# Replacements in a nanobody against a PaaX-like Cas2-like domain protein

The target was the transcriptional repressor PaaX-like central Cas2-like domain-containing protein of Candidatus Doudnabacteria.

Target sequence: MPKAAKWDGRWWAVLADIPVKDRVWADQFRVKVKTLGFYPLQRTVWFYPFDPRDEIDFVAEFYHVYRFVTVIRVDKLNENDRQTLQKYFRDQKII

Starting nanobody, numbered sequentially along the chain: QVQLVETGGGLVQTGGSLRLSCKASGRTSSIFAMGWFRQAPGKERDFVAKIIWRSGRTTYADSVKGRFTISRDNASNMVYLLMNNLKPEDTAVYYCAASVIIRMGGYRPENYDYWGQGTQVTVSS

Predicted structure:
């Protein structure tokens, strides 16, 4: 049976700039996002090859950081970043 | 901790329709997503459809898109699979599944934590 999802070559980014006063929640959120398999391109920016909105909404609400978290669709990246992300997610067998 | 019971399976002719039901009980407040899978004889369990419990967002396998509809009734903890325009290749045991541990995907059986017993759907020519 075919897989339900095929990678369309586009990326999703999770942006989270959480205030210092919420640091404990922010650290827990970041640990969970890493555990879900996101690639941390920057301290406040994580990438995934498939739509993560439902998962990230749930996790962000659970850790009380929902209002600081934004998920965006990324159509293009520079070639170096694209190759880095593709290698990472292929090595993880996600794509 | 979550129990799932499917009903609504049966024998139907090609082109017919069937509605499967899945009642969730127990700690249903912890459910992140519910899904339907199916298993034909000699094959693995394959993804059919999923619904995110809170958002209601749905996803379908390509083979059933436009013919099957997953829906939910949060008040009764019910999930439904309305199957229209059934074909012989839809013949399988259909399973309801629930996830409480958050994982990316939801398209493979290992993404789900609880399973129903299954209900047989047979589509005759």
């Amino acid at each position: 049976m075919p897989k339900a999802a095929k990678w369309d070559g586009r990326w999703w980014a999770v942006l989270a700039d959480i205030p210092v006063k919420d640091r404990v929640w922010a650290d827990q959120f970041r640990v969970k996002v890493k555990t879900l398999g996101f690639y941390p391109l920057q301290r406040t920016v994580w990438f995934y090859p498939f739509d993560p909105r439902d998962e990230i909404d749930f996790v962000a609400e659970f850790y009380h950081v929902y209002r600081f978290v934004t998920v965006i669709r990324v159509d293009k990246l520079n070639e170096n970043d694209r190759q880095t992300l593709q290698k990472y997610f292929r090595d993880q067998k996600i794509i | 901790q979550v129990q799932l019971v499917e009903t609504g399976g049966g024998l139907v002719q090609t082109g017919g329709s069937l509605r499967l039901s899945c009642k969730a009980s127990g700690r249903t407040s912890s459910i992140f997503a519910m899904g339907w899978f199916r298993q034909a004889p000699g094959k693995e369990r394959d993804f059919v459809a999923k619904i995110i419990w809170r958002s209601g967002r749905t996803t379908y396998a390509d083979s059933v898109k436009g013919r099957f509809t997953i829906s939910r009734d949060n008040a009764s903890n019910m999930v439904y699979l309305l199957m229209n325009n059934l074909k012989p290749e839809d013949t399988a045991v259909y399973y309801c599944a629930a996830s409480v541990i958050i994982r990316m995907g939801g398209y493979r059986p290992e993404n789900y934590d609880y399973w129903g017993q299954g209900t047989q759907v047979t589509v005759s020519s």

All structures and binding effects here were computed rather than measured, and may be mistaken.

## p.Ser99Gly, p.Ile102Leu and p.Met104Pro

In the binder's CDR3, Ser99 had no steady partner, Ile102 rested on target Glu55 and Phe58, and Met104 lay among target Leu36, Phe38, Tyr48, Pro52 and Glu55. The variant ranked far worse than the start. No reliable pose emerged. Proline may have distorted the loop, but the replacements could not be judged separately.

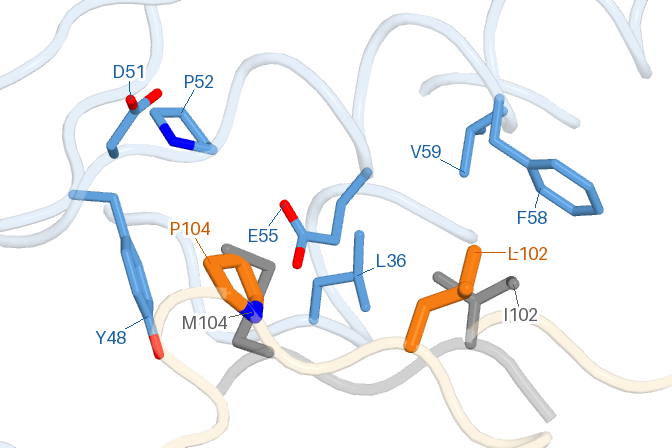
Close-up of p.Met104Pro and p.Ile102Leu (old side chains gray, new orange) with target residues in blue, including Leu36, Tyr48 and Phe58. Dashes in these pictures mark polar contacts in a single prediction; the description keeps to bonds found in a majority of the models.

## p.Arg54His, p.Ile102Glu and p.Met104Tyr

Binder Arg54, in CDR2, formed a salt bridge with target Glu61 and was replaced along with the same nonpolar CDR3 pair. Predicted binding was far worse, with no dependable pose. One possible cause was repulsion between the new glutamate and target Glu55.

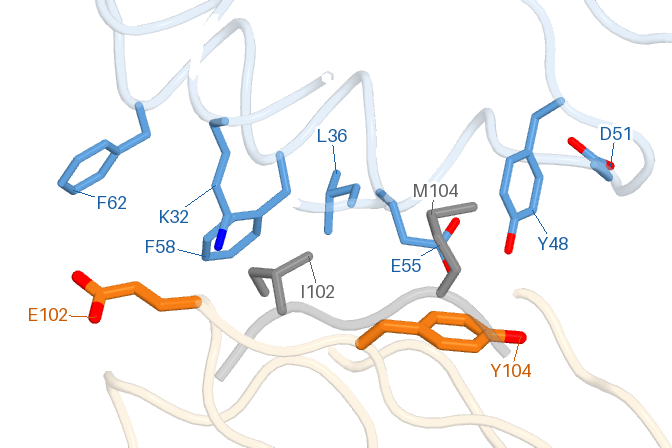
p.Met104Tyr and p.Ile102Glu, overlaid on the earlier pose, with target Leu36, Glu55 and Phe58.

## p.Ile52Gly, p.Arg57Lys and p.Gly105Tyr

Binder Ile52 and Arg57 (CDR2) both touched target Asp54, the arginine forming a salt bridge despite nearby target Arg53. Binder Gly105 (CDR3) grazed target Glu55. The combination was computed to be strongly unfavorable. Its placement was uncertain, though weaker packing around the aspartate may have contributed.

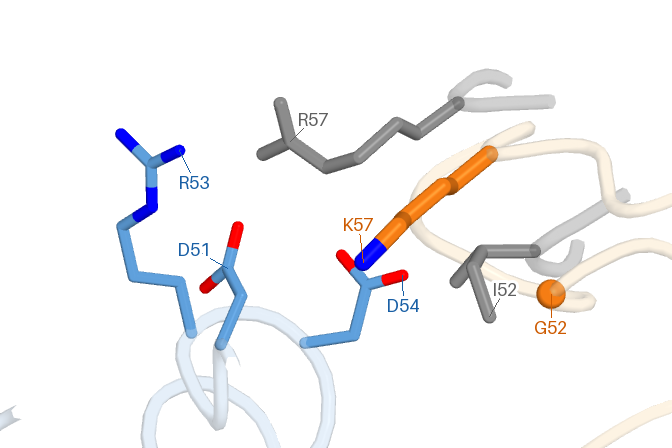
p.Arg57Lys and p.Ile52Gly beside target Asp51, Arg53 and Asp54.

## p.Phe32Ser

Binder Phe32, in CDR1, covered the target's helical residues Asp54, Glu55 and Phe58. With serine, the design ranked far worse and had no convincing pose. A small hydroxyl side chain presumably could not replace the ring's broad contact with the helix.

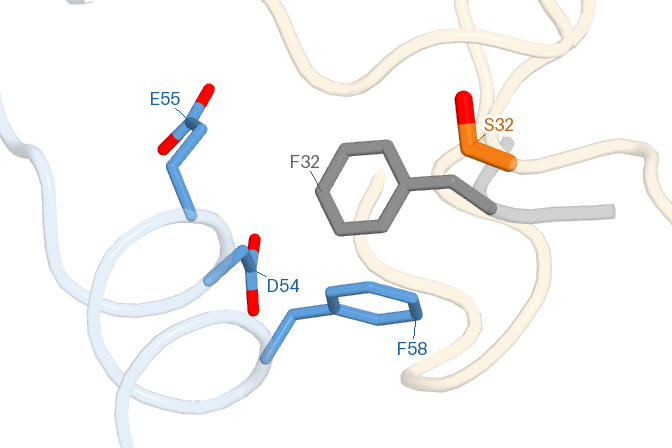
p.Phe32Ser with target Asp54, Glu55 and Phe58.

## p.Arg57Tyr, p.Met104Ala and p.Tyr107Arg

These replacements involved binder Arg57, paired with target Asp54; binder Met104, in its largely nonpolar pocket; and binder Tyr107 (CDR3), against target Ala4 and Ala5. The variant was predicted to bind far worse. No trustworthy pose was found, and the lost charge pair and lost packing were both plausible causes.

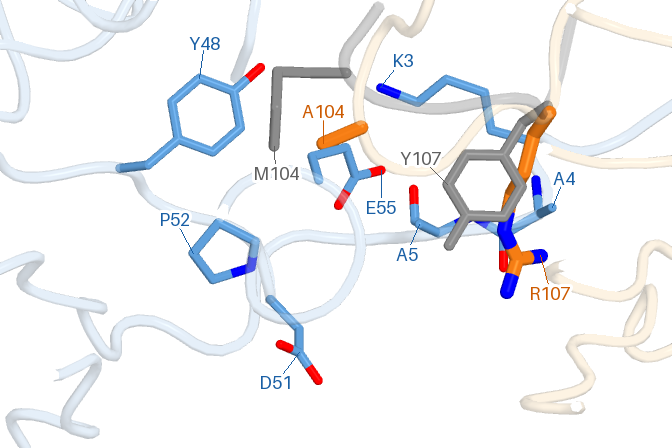
p.Met104Ala and p.Tyr107Arg, overlaid on the earlier pose, with target Ala4, Ala5 and Tyr48.

## p.Ile52Asn, p.Ile102Asp and p.Arg103Ile

Binder Ile52 met target Asp54, binder Ile102 met target Glu55 and Phe58, and binder Arg103 (CDR3) brushed target Leu36 and Glu55. A far worse ranking followed, without a settled pose. Adding negative charge and removing positive charge may have suited this acidic helix poorly.

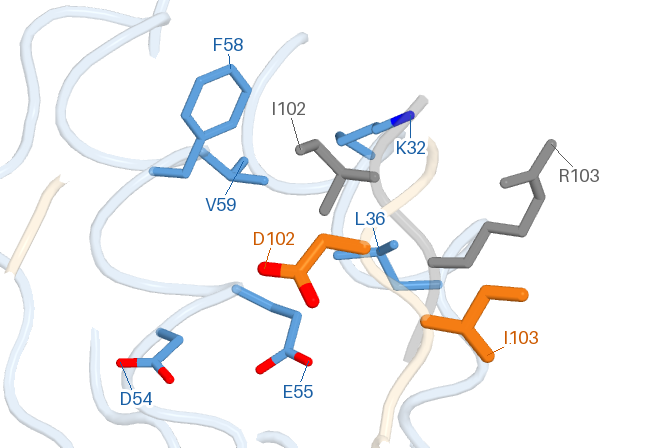
p.Ile102Asp and p.Arg103Ile near target Leu36, Glu55 and Phe58.

## p.Ser55Thr, p.Ile102Val and p.Tyr107Phe

Binder Ser55 (CDR2) hydrogen-bonded to target Asp54, while binder Ile102 lay on target Glu55 and Phe58, and binder Tyr107 on target Ala4 and Ala5. The variant ranked better and became the current lead.

Val102 retained its predecessor's partners, reached target Val59 and made a backbone hydrogen bond to target Lys32. Phe107 now met target Pro2, whereas Thr55 only skimmed target Asp54. The shorter valine may have let the loop sit closer, although no replacement could be credited alone.

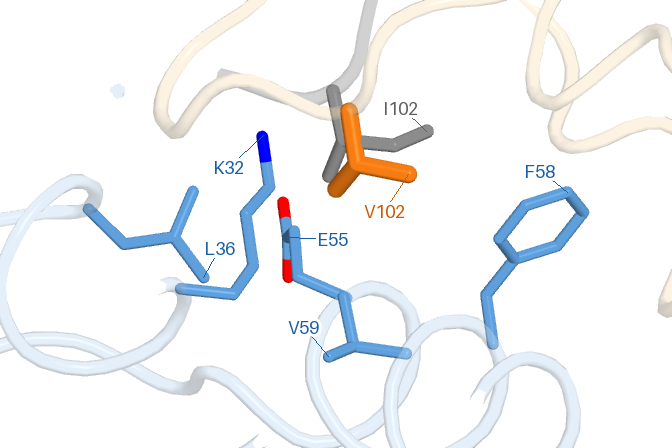
p.Ile102Val among target Lys32, Glu55, Phe58 and Val59.

## p.Phe107Trp

In the current lead, binder Phe107 leaned on target Pro2. Tryptophan was computed to be favorable and was carried forward with the previous three replacements. It touched both Pro2 and Ala5 of the target, suggesting that the larger ring covered more of this nonpolar N-terminal patch.

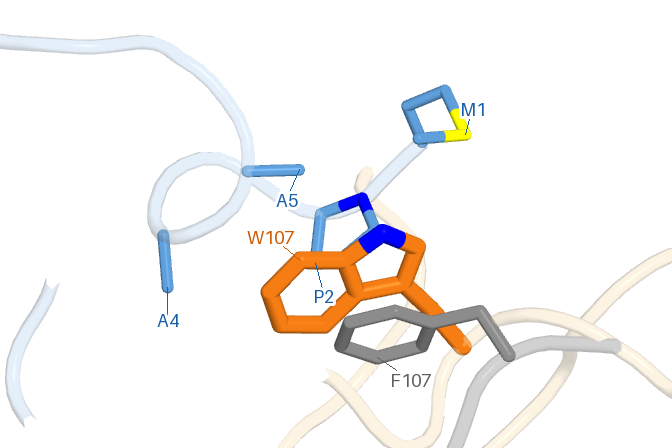
p.Phe107Trp beside target Met1, Pro2, Ala4 and Ala5.

## p.Met104Ser

Binder Met104 still occupied the pocket lined by target Leu36, Phe38, Tyr48, Pro52 and Glu55. The serine variant was predicted to bind far worse than the current lead. Ser104 scarcely reached target Leu36 and Tyr48, and binder Thr59 lost target Pro2. A new hydrogen bond from binder Thr55 to target Asp54 apparently could not offset the vacated pocket.

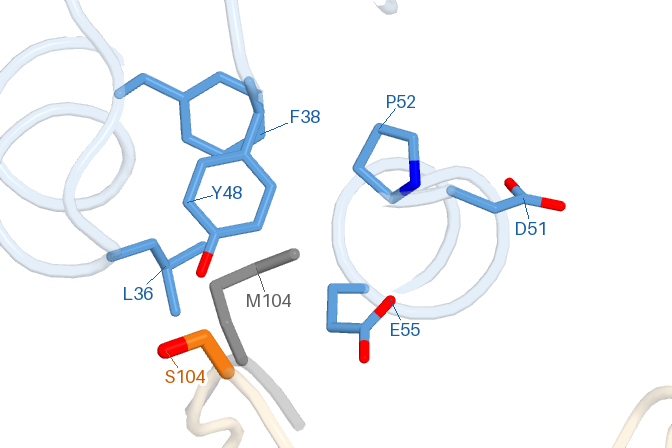
p.Met104Ser with target Leu36, Phe38, Tyr48 and Pro52.

## p.Arg57Leu

Binder Arg57 lay against target Asp54 and paired with its charge. Leucine ranked far worse. It made only glancing contact with the aspartate, and binder Thr59 left target Pro2. The likely cost was the salt bridge, which a hydrocarbon side chain cannot form.

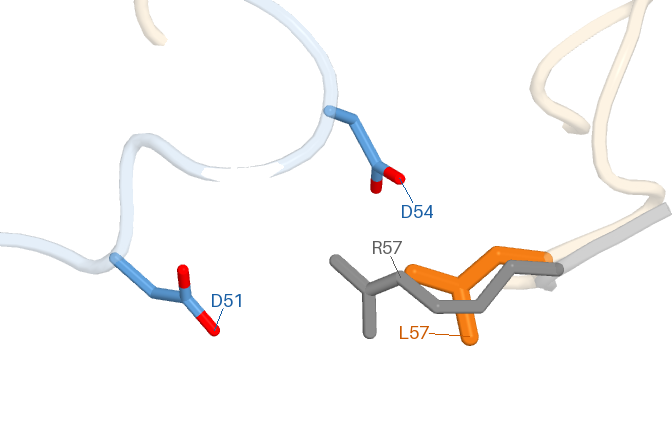
p.Arg57Leu near target Asp51 and Asp54.

## p.Phe32Trp, p.Arg54Trp and p.Met104Tyr

Binder Phe32 sat on the target helix, binder Met104 filled its pocket, and binder Arg54 by now only grazed target Phe58 and Glu61. Together, the replacements were computed to be strongly unfavorable. The pose was unresolved, so crowding by the bulkier rings remained a conjecture.

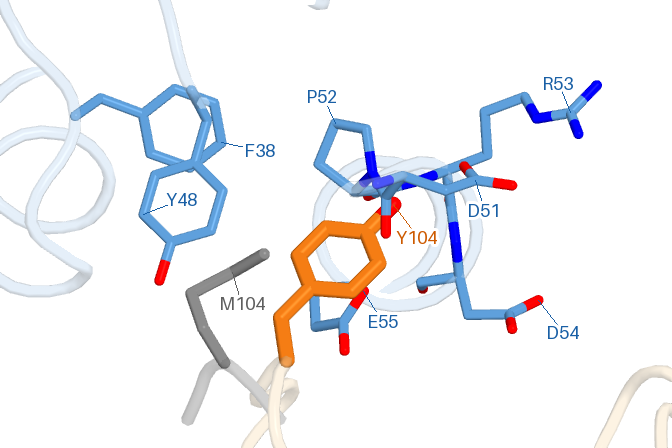
p.Met104Tyr, overlaid on the earlier pose, with target Phe38, Tyr48 and Pro52.

## p.Met104Gly

This replacement removed the binder side chain lodged between target Leu36, Phe38, Tyr48, Pro52 and Glu55. Predicted binding became far worse. Gly104 kept just a trace of contact with target Leu36. Binder Val102 gained that residue, but binder Phe47 and Thr59 lost target Pro2. As with serine, the unfilled pocket probably mattered.

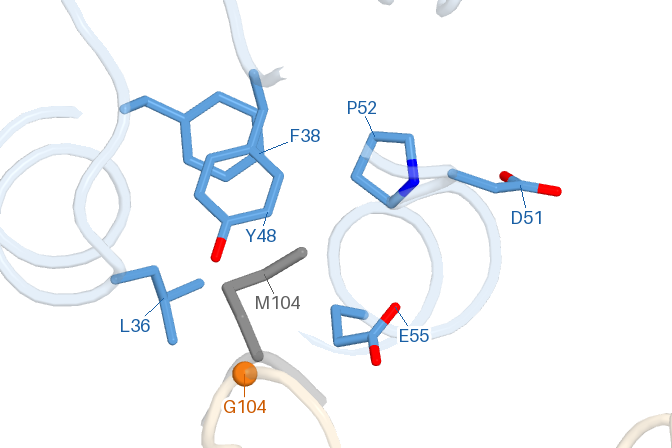
p.Met104Gly with target Leu36, Phe38, Tyr48 and Pro52.

## p.Phe32Leu, p.Arg54Glu and p.Thr55Arg

Binder Phe32 spanned target Asp54, Glu55 and Phe58. Binder Arg54 lightly touched target Phe58 and Glu61, as binder Thr55 did target Asp54. The variant ranked far worse.

The pose shifted: Leu32 kept only target Phe58, Glu54 had no stable partner, and Arg55 paired with target Glu61 and touched target Tyr66. Binder Lys50 gained a salt bridge to target Asp54, and binder Ile52 reached target Phe58. These gains seemingly did not repay the loss of binder Val102's hydrogen bond and of the contacts that binder Phe47 and Thr59 made with target Pro2.

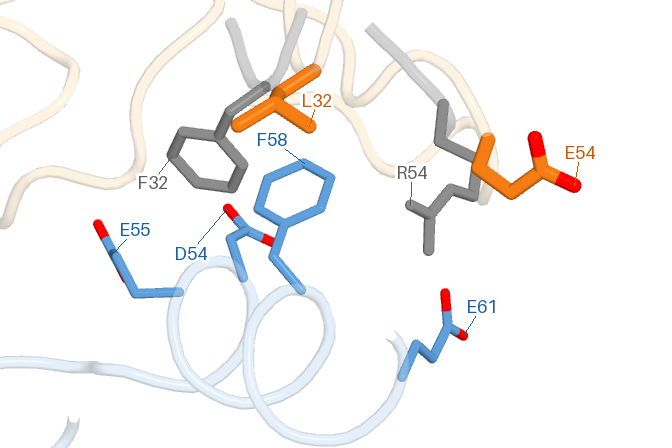
p.Phe32Leu and p.Arg54Glu with target Asp54, Glu55, Phe58 and Glu61.

## p.Ile31Lys

Binder Ile31, in CDR1, made marginal contact with target Phe58. Lysine was predicted to bind worse. Its own contact was equally faint, but binder Phe47 and Thr59 lost target Pro2, and binder Val102 lost target Val59. The local contacts did not explain these distant changes.

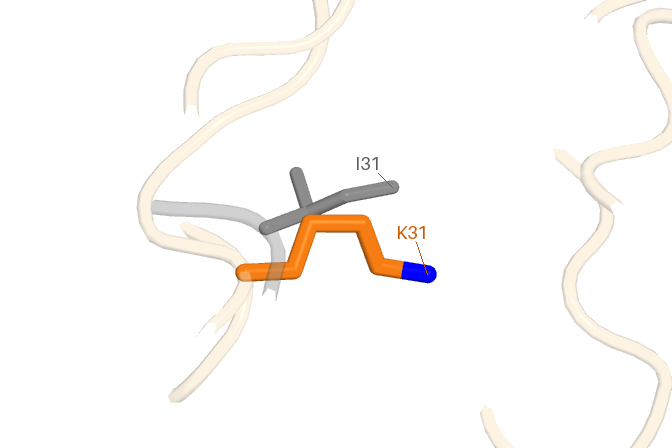
p.Ile31Lys, with no target residue close enough to be drawn.

## p.Ser30Thr

Binder Ser30, also in CDR1, just brushed target Phe58. The ranking was essentially unchanged, and the current lead stayed. Threonine touched the ring just as lightly, so its extra methyl group probably found little to cover.

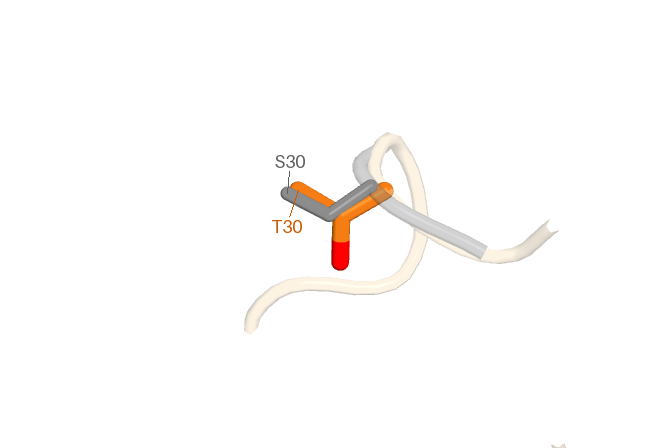
p.Ser30Thr, with no target residue near enough to be shown.

## p.Arg54Tyr

Binder Arg54 lay at the fringe of target Phe58 and Glu61. Tyrosine was computed to be about neutral and was not retained. It grazed only the phenylalanine, suggesting that the current lead depended little on this arginine's charge.

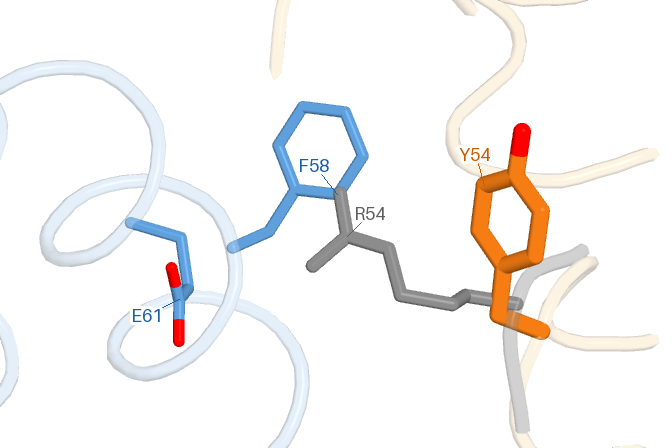
p.Arg54Tyr near target Phe58 and Glu61.

## p.Met104Leu

Binder Met104, in contact with target Leu36, Phe38, Tyr48, Pro52 and Glu55, was exchanged for a similarly sized nonpolar residue. The variant ranked far worse. Leucine kept the same partners, yet binder Phe47, Thr59 and Trp107 all lost target Pro2. Its branched shape may have seated the binder differently from flexible, unbranched methionine, though the pocket contacts alone did not account for the result.

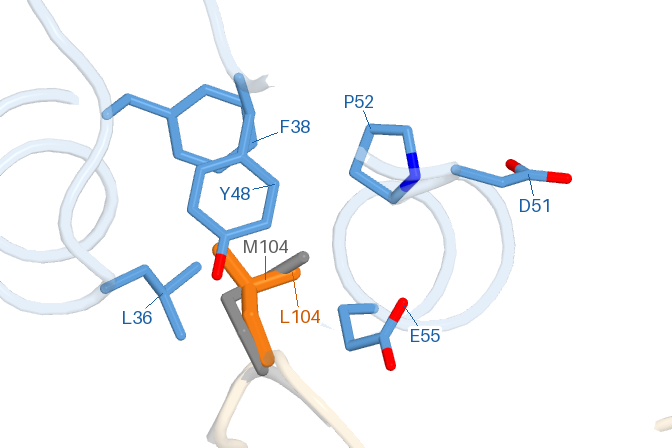
p.Met104Leu among target Leu36, Phe38, Tyr48 and Pro52.

## The resulting design

The best design carried p.Ser55Thr, p.Ile102Val and p.Tyr107Trp. It ranked better than the start, and its interface was modelled with confidence.

Final sequence: QVQLVETGGGLVQTGGSLRLSCKASGRTSSIFAMGWFRQAPGKERDFVAKIIWRTGRTTYADSVKGRFTISRDNASNMVYLLMNNLKPEDTAVYYCAASVIVRMGGWRPENYDYWGQGTQVTVSS

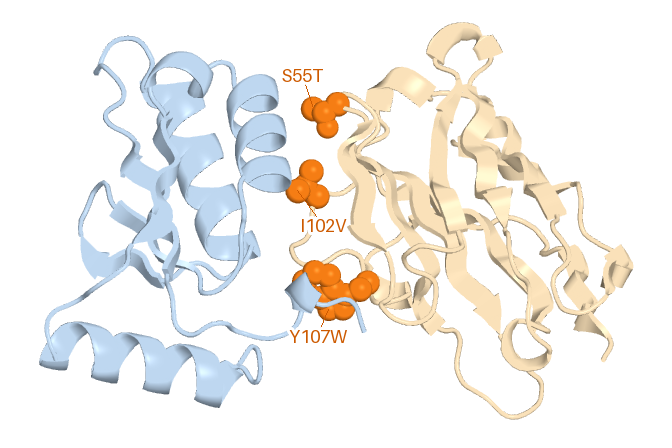
The final complex, with the target pale blue, the binder pale orange and side chains that differ from the start as orange spheres.

## What the target wants from a binder

The predictions favored methionine at binder position 104, in the pocket around target Leu36, Phe38 and Tyr48. Along the acidic target helix, they favored phenylalanine at binder position 32 and arginine at 57, the latter pairing with target Asp54 beside binder Ile52. A compact valine at binder position 102 fitted against target Glu55, Phe58 and Val59, though it was never tested alone.

At the target's N terminus, the preference was for a large aromatic ring, Trp107, joining binder Phe47, Thr59 and Asp62 around target Pro2. That aspartate also hydrogen-bonded to the backbone of target Lys3. Binder positions 30 and 54 tolerated threonine and tyrosine, respectively, without predicted gain.

The predictions argued against shrinking or branching binder Met104, and against serine at binder position 32, leucine at 57 and lysine at 31. Acidic residues at 102 also looked unpromising, although that evidence came only from combined replacements.